# Tuning a nanobody against a bacterial DUF1844 protein

The starting design is a 121-residue nanobody with no settled way of sitting on its target: the prediction cannot place it reliably. That target is a bacterial DUF1844 domain-containing protein, and the sequence used here may be just one domain of it. All the structures and outcomes below are computed, and none has been checked in the lab.

Target sequence: MTDESYTEKQLFDMLISQSVYGVWIALGKMKNPVTDTTEVDLRSASLQIDMLEMINSRMEASLDENEKQYIDKILSELKMNFVEEEKKEEHSNDDTENKK

Starting nanobody: QVQLVESGGGLVQAGGSLRLSCAASGFTLSDYFTHWYRQAPGKEREWVAAINDDGDYTHYADSVKGRFTISRDNAKNTVYLQMNSLKPEDTAVYYCNVYKLKGAHISEEYWGQGTQVTVSS

Co-folded model of the target and the binder:
């Protein structure tokens, strides 16, 4: 009976993986499986990154060293890609308001 | 006084190399993400490379992969861009951008003044 259940660690890994995948979809870096398209949704990406960071912060004392390193690395990667996409939209808006 | 200063630009022959530096004073880069951007005359600013705060993750634009390497030396409070196999298309003013994040939001951001790189054919 109990062997049929996922462990706490397995559930945590699944939650993190789902969160990371959701951010990549929102950044337009992976295909949205529902729409079969790639679309950038910065509001959704920002929210999901914030949620992932909150989870990491609350769980920090319980994480093993490999988990800490992985989450720190993937958060850095997600955040850098978010800033890159955010600046693309900012730059495009500047082009439409060309002051030349 | 907070300063972020790029250096190392100049004129170089195609196929040559340059190393750009982005040095911070008045604050500590170890908590900041760093991107390099470049802007050629008459073109939009183009992202080139990024490195995270502790230096264990880097990311490059396709146009520079395998030729450029971003690195950091937190003890010297400096980020570097090693540019090898330079092409005339790499001619631009190169800008260093550093930022600190709270969640997905920029909480502090600094730009350098830029350093000119000119690659002659």

Residues are numbered sequentially along each chain, with no antibody numbering scheme. Each trial mutates the running best and is compared with it. Mutations always belong to the nanobody, mostly to its three binding loops, CDR1, CDR2 and CDR3.

## Trial 1: Gly103Ser

Gly103Ser, in CDR3, ranks lower than the starting design. Serine adds a small polar side chain and restricts the backbone shapes available to glycine. Neither version settles on the target, so contacts cannot explain the drop.

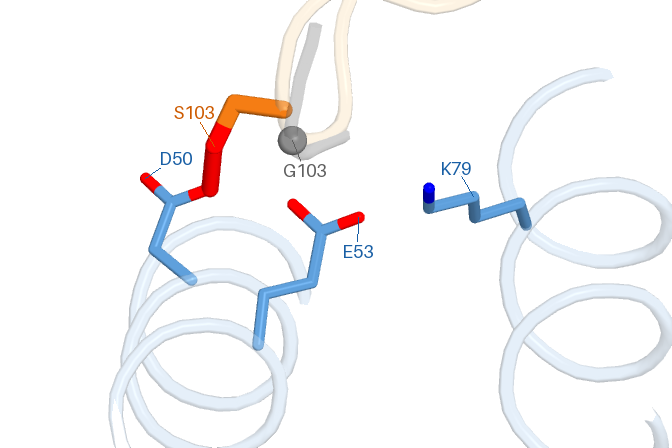
Gly103Ser near target Asp50, Glu53 and Lys79, with the old residue in gray, the new one in orange and the target's residues in blue. Each close-up shows one of several predicted models, with close polar atoms joined by dashes; the discussion ignores those that don't recur across predictions.

## Trial 2: Ala50Ile

Ala50Ile also ranks lower. It replaces a methyl group in CDR2 with a larger, branched hydrocarbon. The nanobody's placement is uncertain both before and after, leaving no interaction to blame, and the starting design remains the running best.

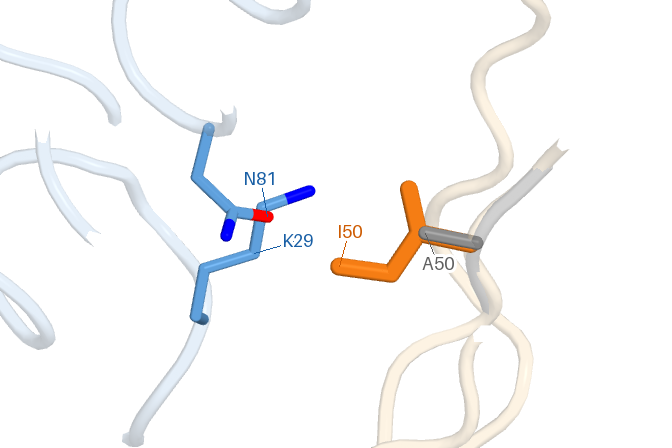
Ala50Ile with target Lys29 and Asn81, the old binder laid onto the new pose.

## Trial 3: Asp53Glu

With Asp53Glu, the design ranks far higher. The nanobody now has a well-defined position, in which its new CDR2 glutamate hydrogen-bonds to target Ser76.

Glutamate has the same charge as aspartate but is longer by one methylene group. That extra reach plausibly lets it meet the serine hydroxyl, though one hydrogen bond may not explain so large a change. This becomes the running best.

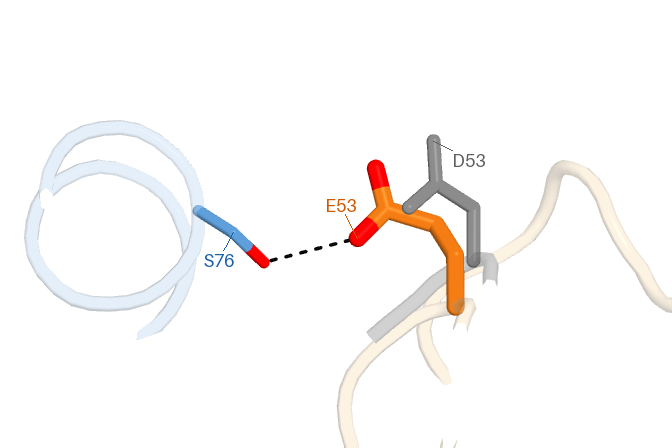
Asp53Glu and target Ser76.

## Trial 4: Glu53Ser, Leu101Phe and Ala104Pro

Together, Glu53Ser, Leu101Phe and Ala104Pro rank far lower, and the placement becomes unreliable again. In the running best, the nanobody's Glu53 bonds to target Ser76. In CDR3, Leu101 rests against target Lys79 and Val83, and Ala104 against target Ser46 and Phe82.

Serine gives up reach, phenylalanine needs more room than leucine, and proline constrains the backbone while removing its hydrogen-bond donor. Any of these could be responsible.

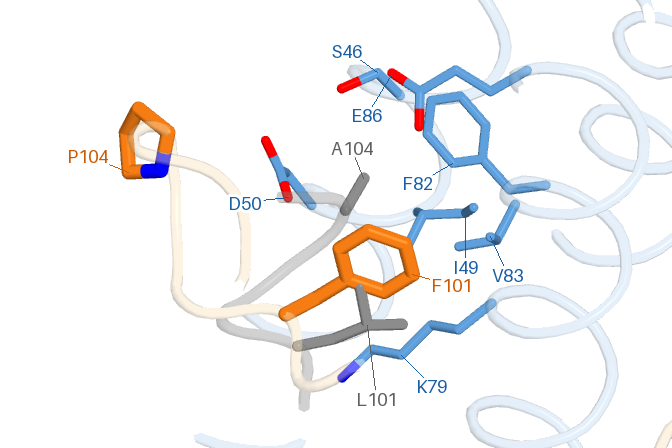
Ala104Pro and Leu101Phe laid onto the earlier design's pose, with target residues including Ser46, Lys79, Phe82 and Val83.

## Trial 5: Phe33Leu

Phe33Leu ranks far lower on its own. The CDR1 phenylalanine lies against target Ser76 and Met80, whereas the leucine variant finds no dependable position. Both side chains are hydrophobic, so greasiness alone seems insufficient. Aromatic rings pair well with methionine, and the broad, flat face of phenylalanine may be what this spot needs.

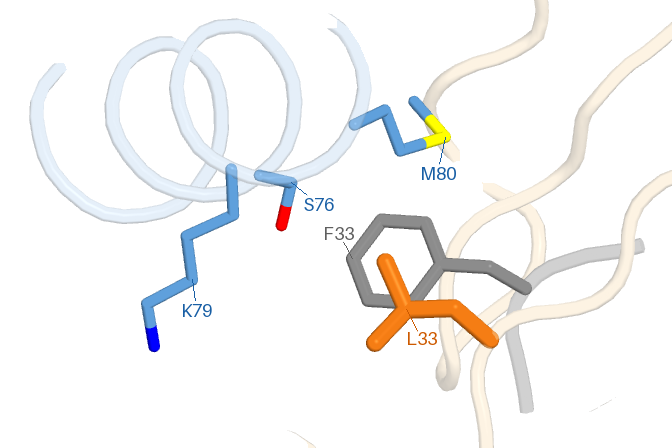
Phe33Leu beside target Ser76, Lys79 and Met80.

## Trial 6: Phe33Trp, Tyr99His and Glu109Asp

The combination of Phe33Trp, Tyr99His and Glu109Asp ranks far lower and loses the defined pose. It alters Phe33's contact with target Ser76 and Met80, along with two CDR3 interactions: Tyr99 against target Val83, and Glu109's salt bridge to target Lys87.

Tryptophan may be too large, histidine too polar, or aspartate too short to reach the lysine. This trial cannot tell those possibilities apart.

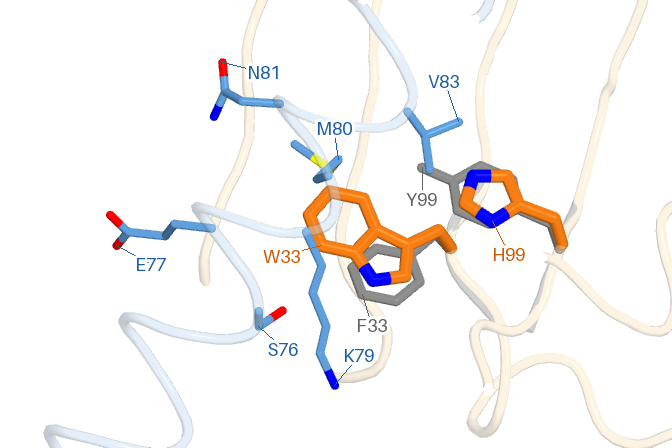
Phe33Trp and Tyr99His laid onto the earlier design's pose, with target residues including Ser76, Met80 and Val83.

## Trial 7: Asp56Asn

Asp56Asn sends the design far lower in the ranking. The CDR2 aspartate only grazes target Lys73, yet with asparagine the nanobody can no longer be placed reliably.

So light a contact does not account for the result. The swap roughly preserves size while removing a negative charge, so a longer-range attraction to the lysine, or an effect on loop shape, may be involved.

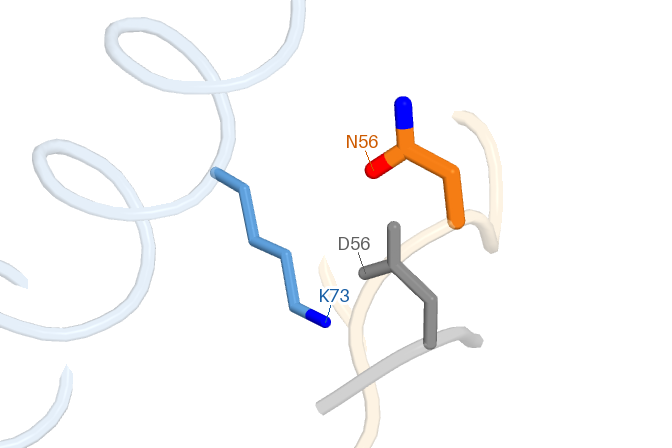
Asp56Asn and target Lys73.

## Trial 8: Phe33Met, His35Glu and Ile106Glu

A variant carrying Phe33Met, His35Glu and Ile106Glu ranks far lower, with no trustworthy pose. Beforehand, Phe33 covers target Ser76 and Met80, His35 in CDR1 leans on target Glu84, and Ile106 in CDR3 meets target Val83.

The mutations remove an aromatic ring, put an acid where it could face another acid, and bring charge to a hydrophobic contact. Each is a plausible cost, but their shares are unknown.

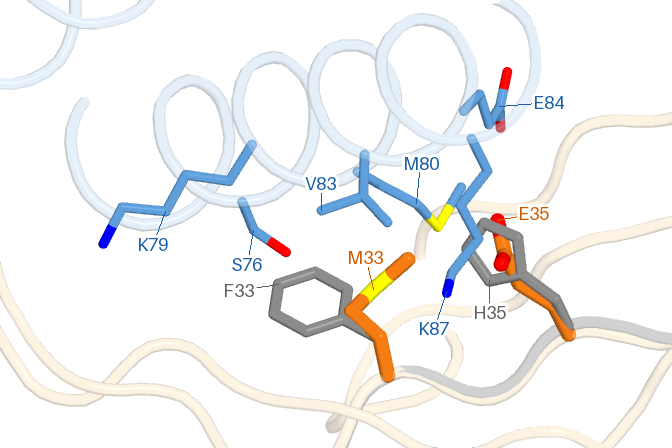
Phe33Met and His35Glu laid onto the earlier design's pose, with target residues including Ser76, Met80 and Glu84.

## Trial 9: Ile51Val

Trimming one carbon with Ile51Val ranks higher. This CDR2 residue makes only glancing contact with target Met80 in either form. The new interaction appears elsewhere, as His105 in CDR3 gains a hydrogen bond to target Asp50.

The smaller side chain may let the loops settle a little differently, although the local contacts do not show how. Val51 joins Glu53 in the running best.

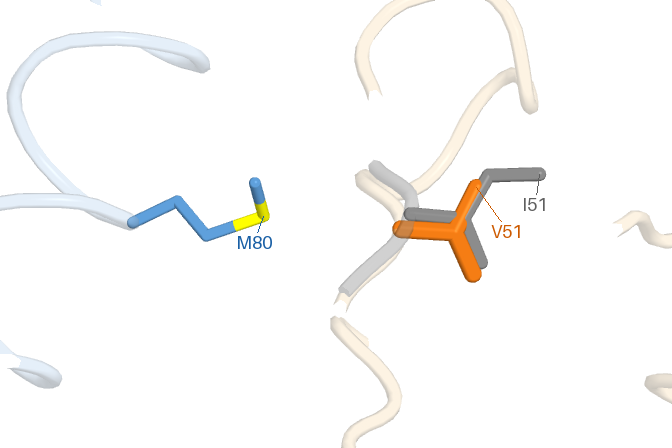
Ile51Val near target Met80.

## Trial 10: His59Asp

His59Asp leaves the ranking about level. The CDR2 histidine sits against target Met80 and Glu84 and hydrogen-bonds to the latter. Aspartate still touches Glu84, but loses the bond and the methionine contact, and brings two negative charges close together.

That looks unfavorable, so the contacts do not explain the tie. The running best keeps His59.

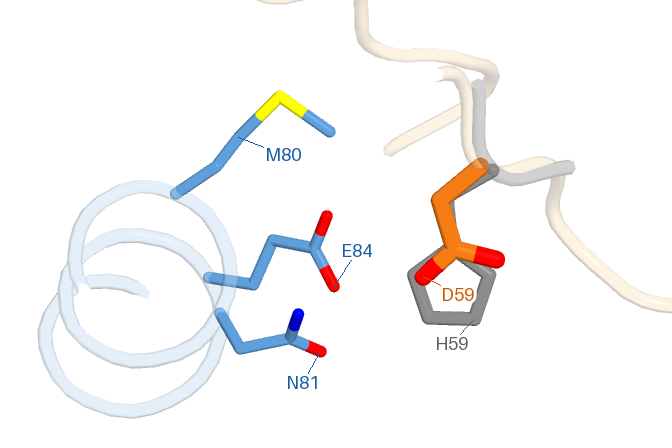
His59Asp with target Met80, Asn81 and Glu84.

## Trial 11: Glu53Asp, Tyr57Ile and Ile106Pro

Glu53Asp, Tyr57Ile and Ile106Pro together rank far lower, and the pose becomes uncertain. In the running best, the nanobody's Glu53 bonds to target Ser76. Tyr57, also in CDR2, lies along target Glu77 and Met80 and hydrogen-bonds to target Asn81, while Ile106 just brushes target Val83 and Glu86.

Undoing the helpful mutation from trial 3 is an obvious suspect. However, replacing the tyrosine or putting proline into CDR3 could also contribute.

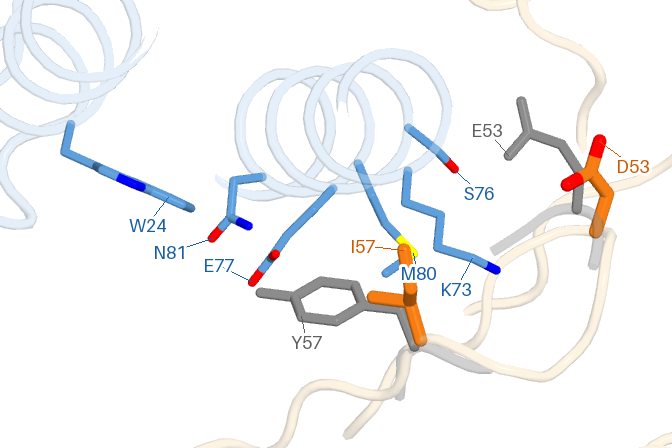
Tyr57Ile and Glu53Asp with target residues including Ser76, Glu77, Met80 and Asn81.

## Trial 12: Phe33Tyr, Tyr99Phe and Ile106Arg

With Phe33Tyr, Tyr99Phe and Ile106Arg, the design ranks far lower and no longer settles in place. Phe33 had been nestled against target Ser76, Lys79 and Met80, with Tyr99 on target Val83 and Ile106 at the fringe of target Val83 and Glu86.

One ring gains a hydroxyl, another loses one, and a long, positive side chain enters CDR3. Every replacement for Phe33 so far has come in a far lower-ranked design, but only leucine has been tested alone.

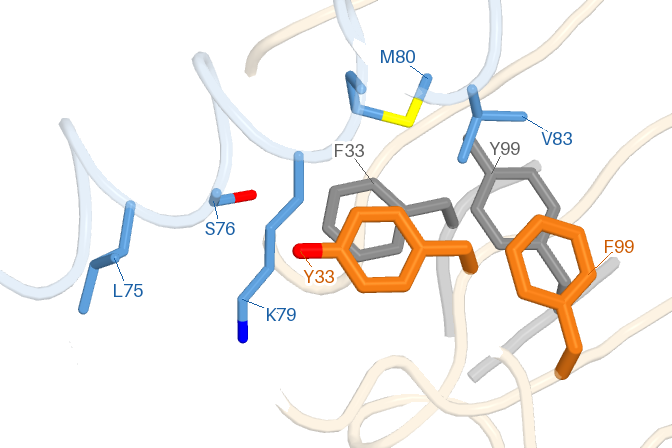
Phe33Tyr and Tyr99Phe with target residues including Ser76, Lys79, Met80 and Val83.

## Trial 13: Tyr99Ile

Tyr99Ile ranks about the same as the running best. Isoleucine takes over the tyrosine's contact with target Val83, suggesting that nonpolar surface is enough here, without a ring or hydroxyl. This also cautions against blaming position 99 for trials 6 and 12. With no clear gain, Tyr99 stays.

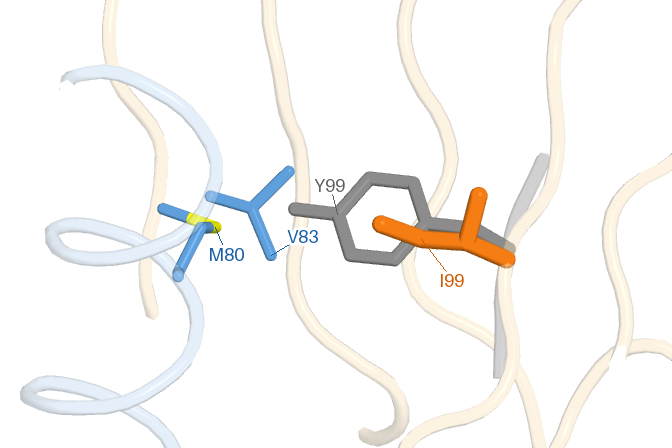
Tyr99Ile near target Met80 and Val83.

## Trial 14: Thr34Ala

The ranking is essentially unchanged by Thr34Ala. Neither threonine nor alanine at this CDR1 position keeps up a contact with the target, which fits the neutral result. The running best stays as it is.

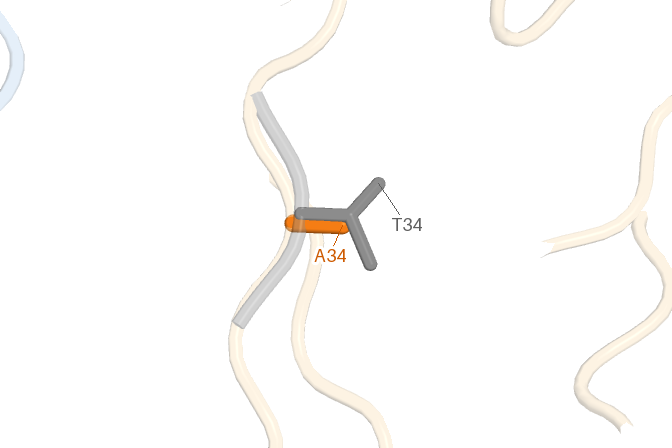
Thr34Ala, with no target residue close enough to be drawn.

## Trial 15: Thr34Ala, Tyr57Leu and Ser107Thr

Combining Thr34Ala, Tyr57Leu and Ser107Thr ranks higher. Leu57 keeps the tyrosine's contacts with target Glu77 and Met80 but gives up the hydrogen bond to target Asn81, so that bond appears dispensable. Position 34 and position 107, in CDR3, have no lasting target contact before or after.

Leucine may suit the methionine and the hydrocarbon part of the glutamate, or Thr107 may influence loop shape. Thr34Ala was neutral alone, but neither of the others is isolated, so the gain belongs to the set. All three enter the running best.

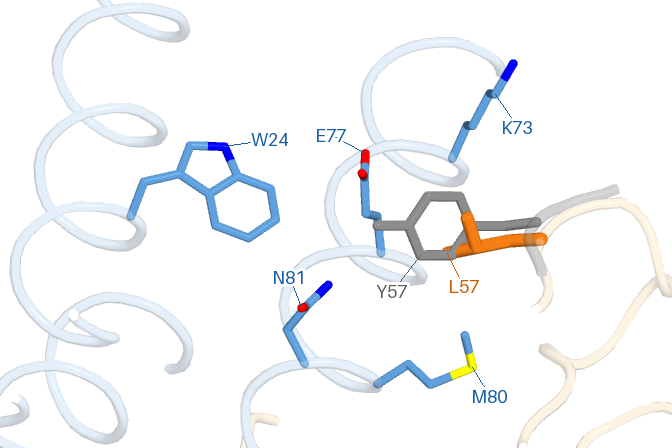
Tyr57Leu with target residues including Glu77, Met80 and Asn81.

## Trial 16: Val51Ile, Lys102His and His105Asn

Val51Ile, Lys102His and His105Asn rank far lower as a group, although the nanobody still has a defined pose. Position 51 continues to skim target Met80, and position 102 in CDR3 stays in faint contact with the target's Asp50 and Glu53. The clearest change is at 105, where histidine's hydrogen bond to target Asp50 gives way to a marginal touch from asparagine.

Losing that bond could matter, as could removing a lysine near two acidic residues. The variant also reverses trial 9, so there is no single culprit to name.

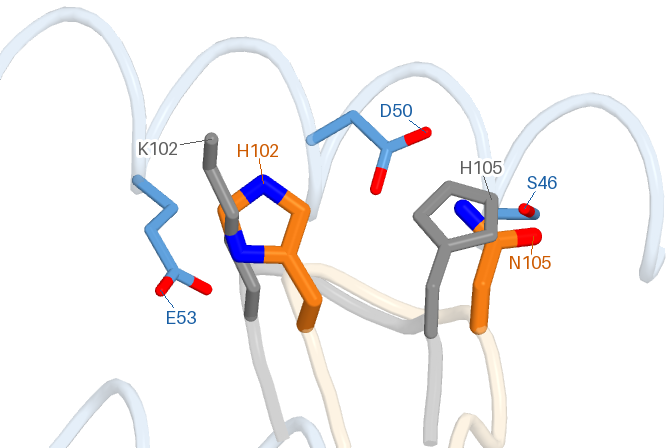
His105Asn and Lys102His with target Ser46, Asp50 and Glu53.

## Trial 17: Asn52Tyr

Asn52Tyr ranks far lower. The CDR2 asparagine hydrogen-bonds to target Ser76, and with tyrosine in its place the nanobody's position becomes uncertain. Tyrosine can form hydrogen bonds too, but its hydroxyl sits at the far end of a bulky ring. A compact polar group probably fits this spot better.

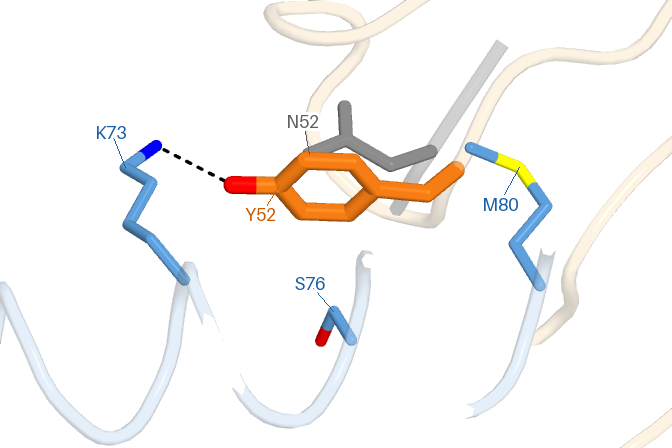
Asn52Tyr with target Lys73, Ser76 and Met80.

## Trial 18: Ala50Val

The Ala50Val variant ranks lower. Both alanine and valine contact target Met80, but elsewhere the nanobody's framework residue Glu44 loses its hydrogen bond and close contact with target His91.

The added bulk may nudge the nanobody enough to break that distant interaction. Isoleucine also ranked lower here, albeit in a design without a settled pose, which fits a preference for a small side chain. Ala50 stays.

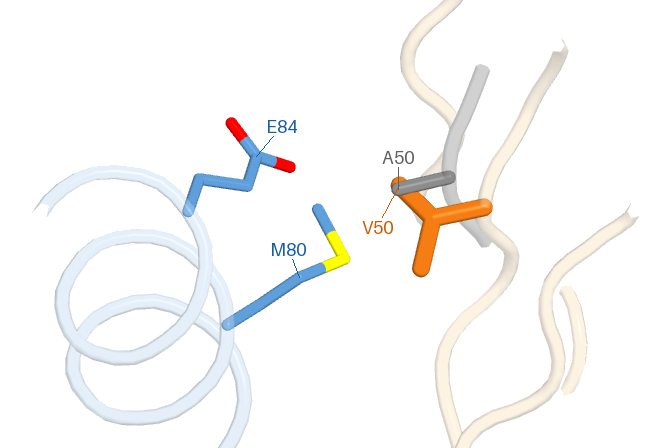
Ala50Val beside target Met80 and Glu84.

## The final design

The overall best is the design from trial 15, carrying Thr34Ala, Ile51Val, Asp53Glu, Tyr57Leu and Ser107Thr. It ranks far higher than the start, and its predicted interface is well defined.

Final nanobody: QVQLVESGGGLVQAGGSLRLSCAASGFTLSDYFAHWYRQAPGKEREWVAAVNEDGDLTHYADSVKGRFTISRDNAKNTVYLQMNSLKPEDTAVYYCNVYKLKGAHITEEYWGQGTQVTVSS

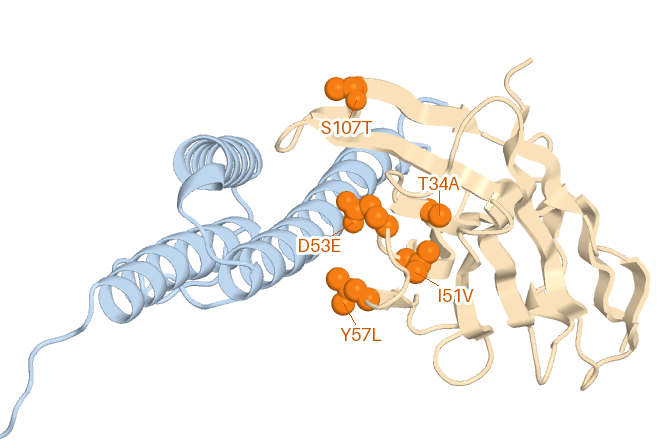
The whole final complex, with the target in pale blue, the nanobody in pale orange and the side chains that differ from the start as orange spheres.

## What this target wants from a binder

The predictions favor a binder that covers a helical surface around target Met80 and Val83 with well-fitted, mostly nonpolar side chains. Met80 is met by the nanobody's Phe33, Ala50, Leu57 and His59, with phenylalanine preferred at 33 and a small residue at 50. Val83 is covered by Leu101 and by position 99, where tyrosine and isoleucine do about equally well.

Around that patch, the modelled interface relies on polar groups with the right reach. The nanobody's compact Asn52 and longer Glu53 both bond to target Ser76, and an acid at 56 is favored near target Lys73. In CDR3, His105 and the Ala104 backbone bond to target Asp50, the Gly103 backbone bonds to the target's Glu53, and Glu109 pairs with target Lys87, though the value of these bonds is not isolated. The framework contributes too, with Trp47 against target Glu84 and Glu44 bonded to target His91.

The predictions argue against adding bulk at binder positions 50 and 52, shortening Glu53, neutralizing Asp56 or trading Phe33 for leucine. They leave more freedom at 34, 57, 59 and 99, where at least one alternative is tolerated.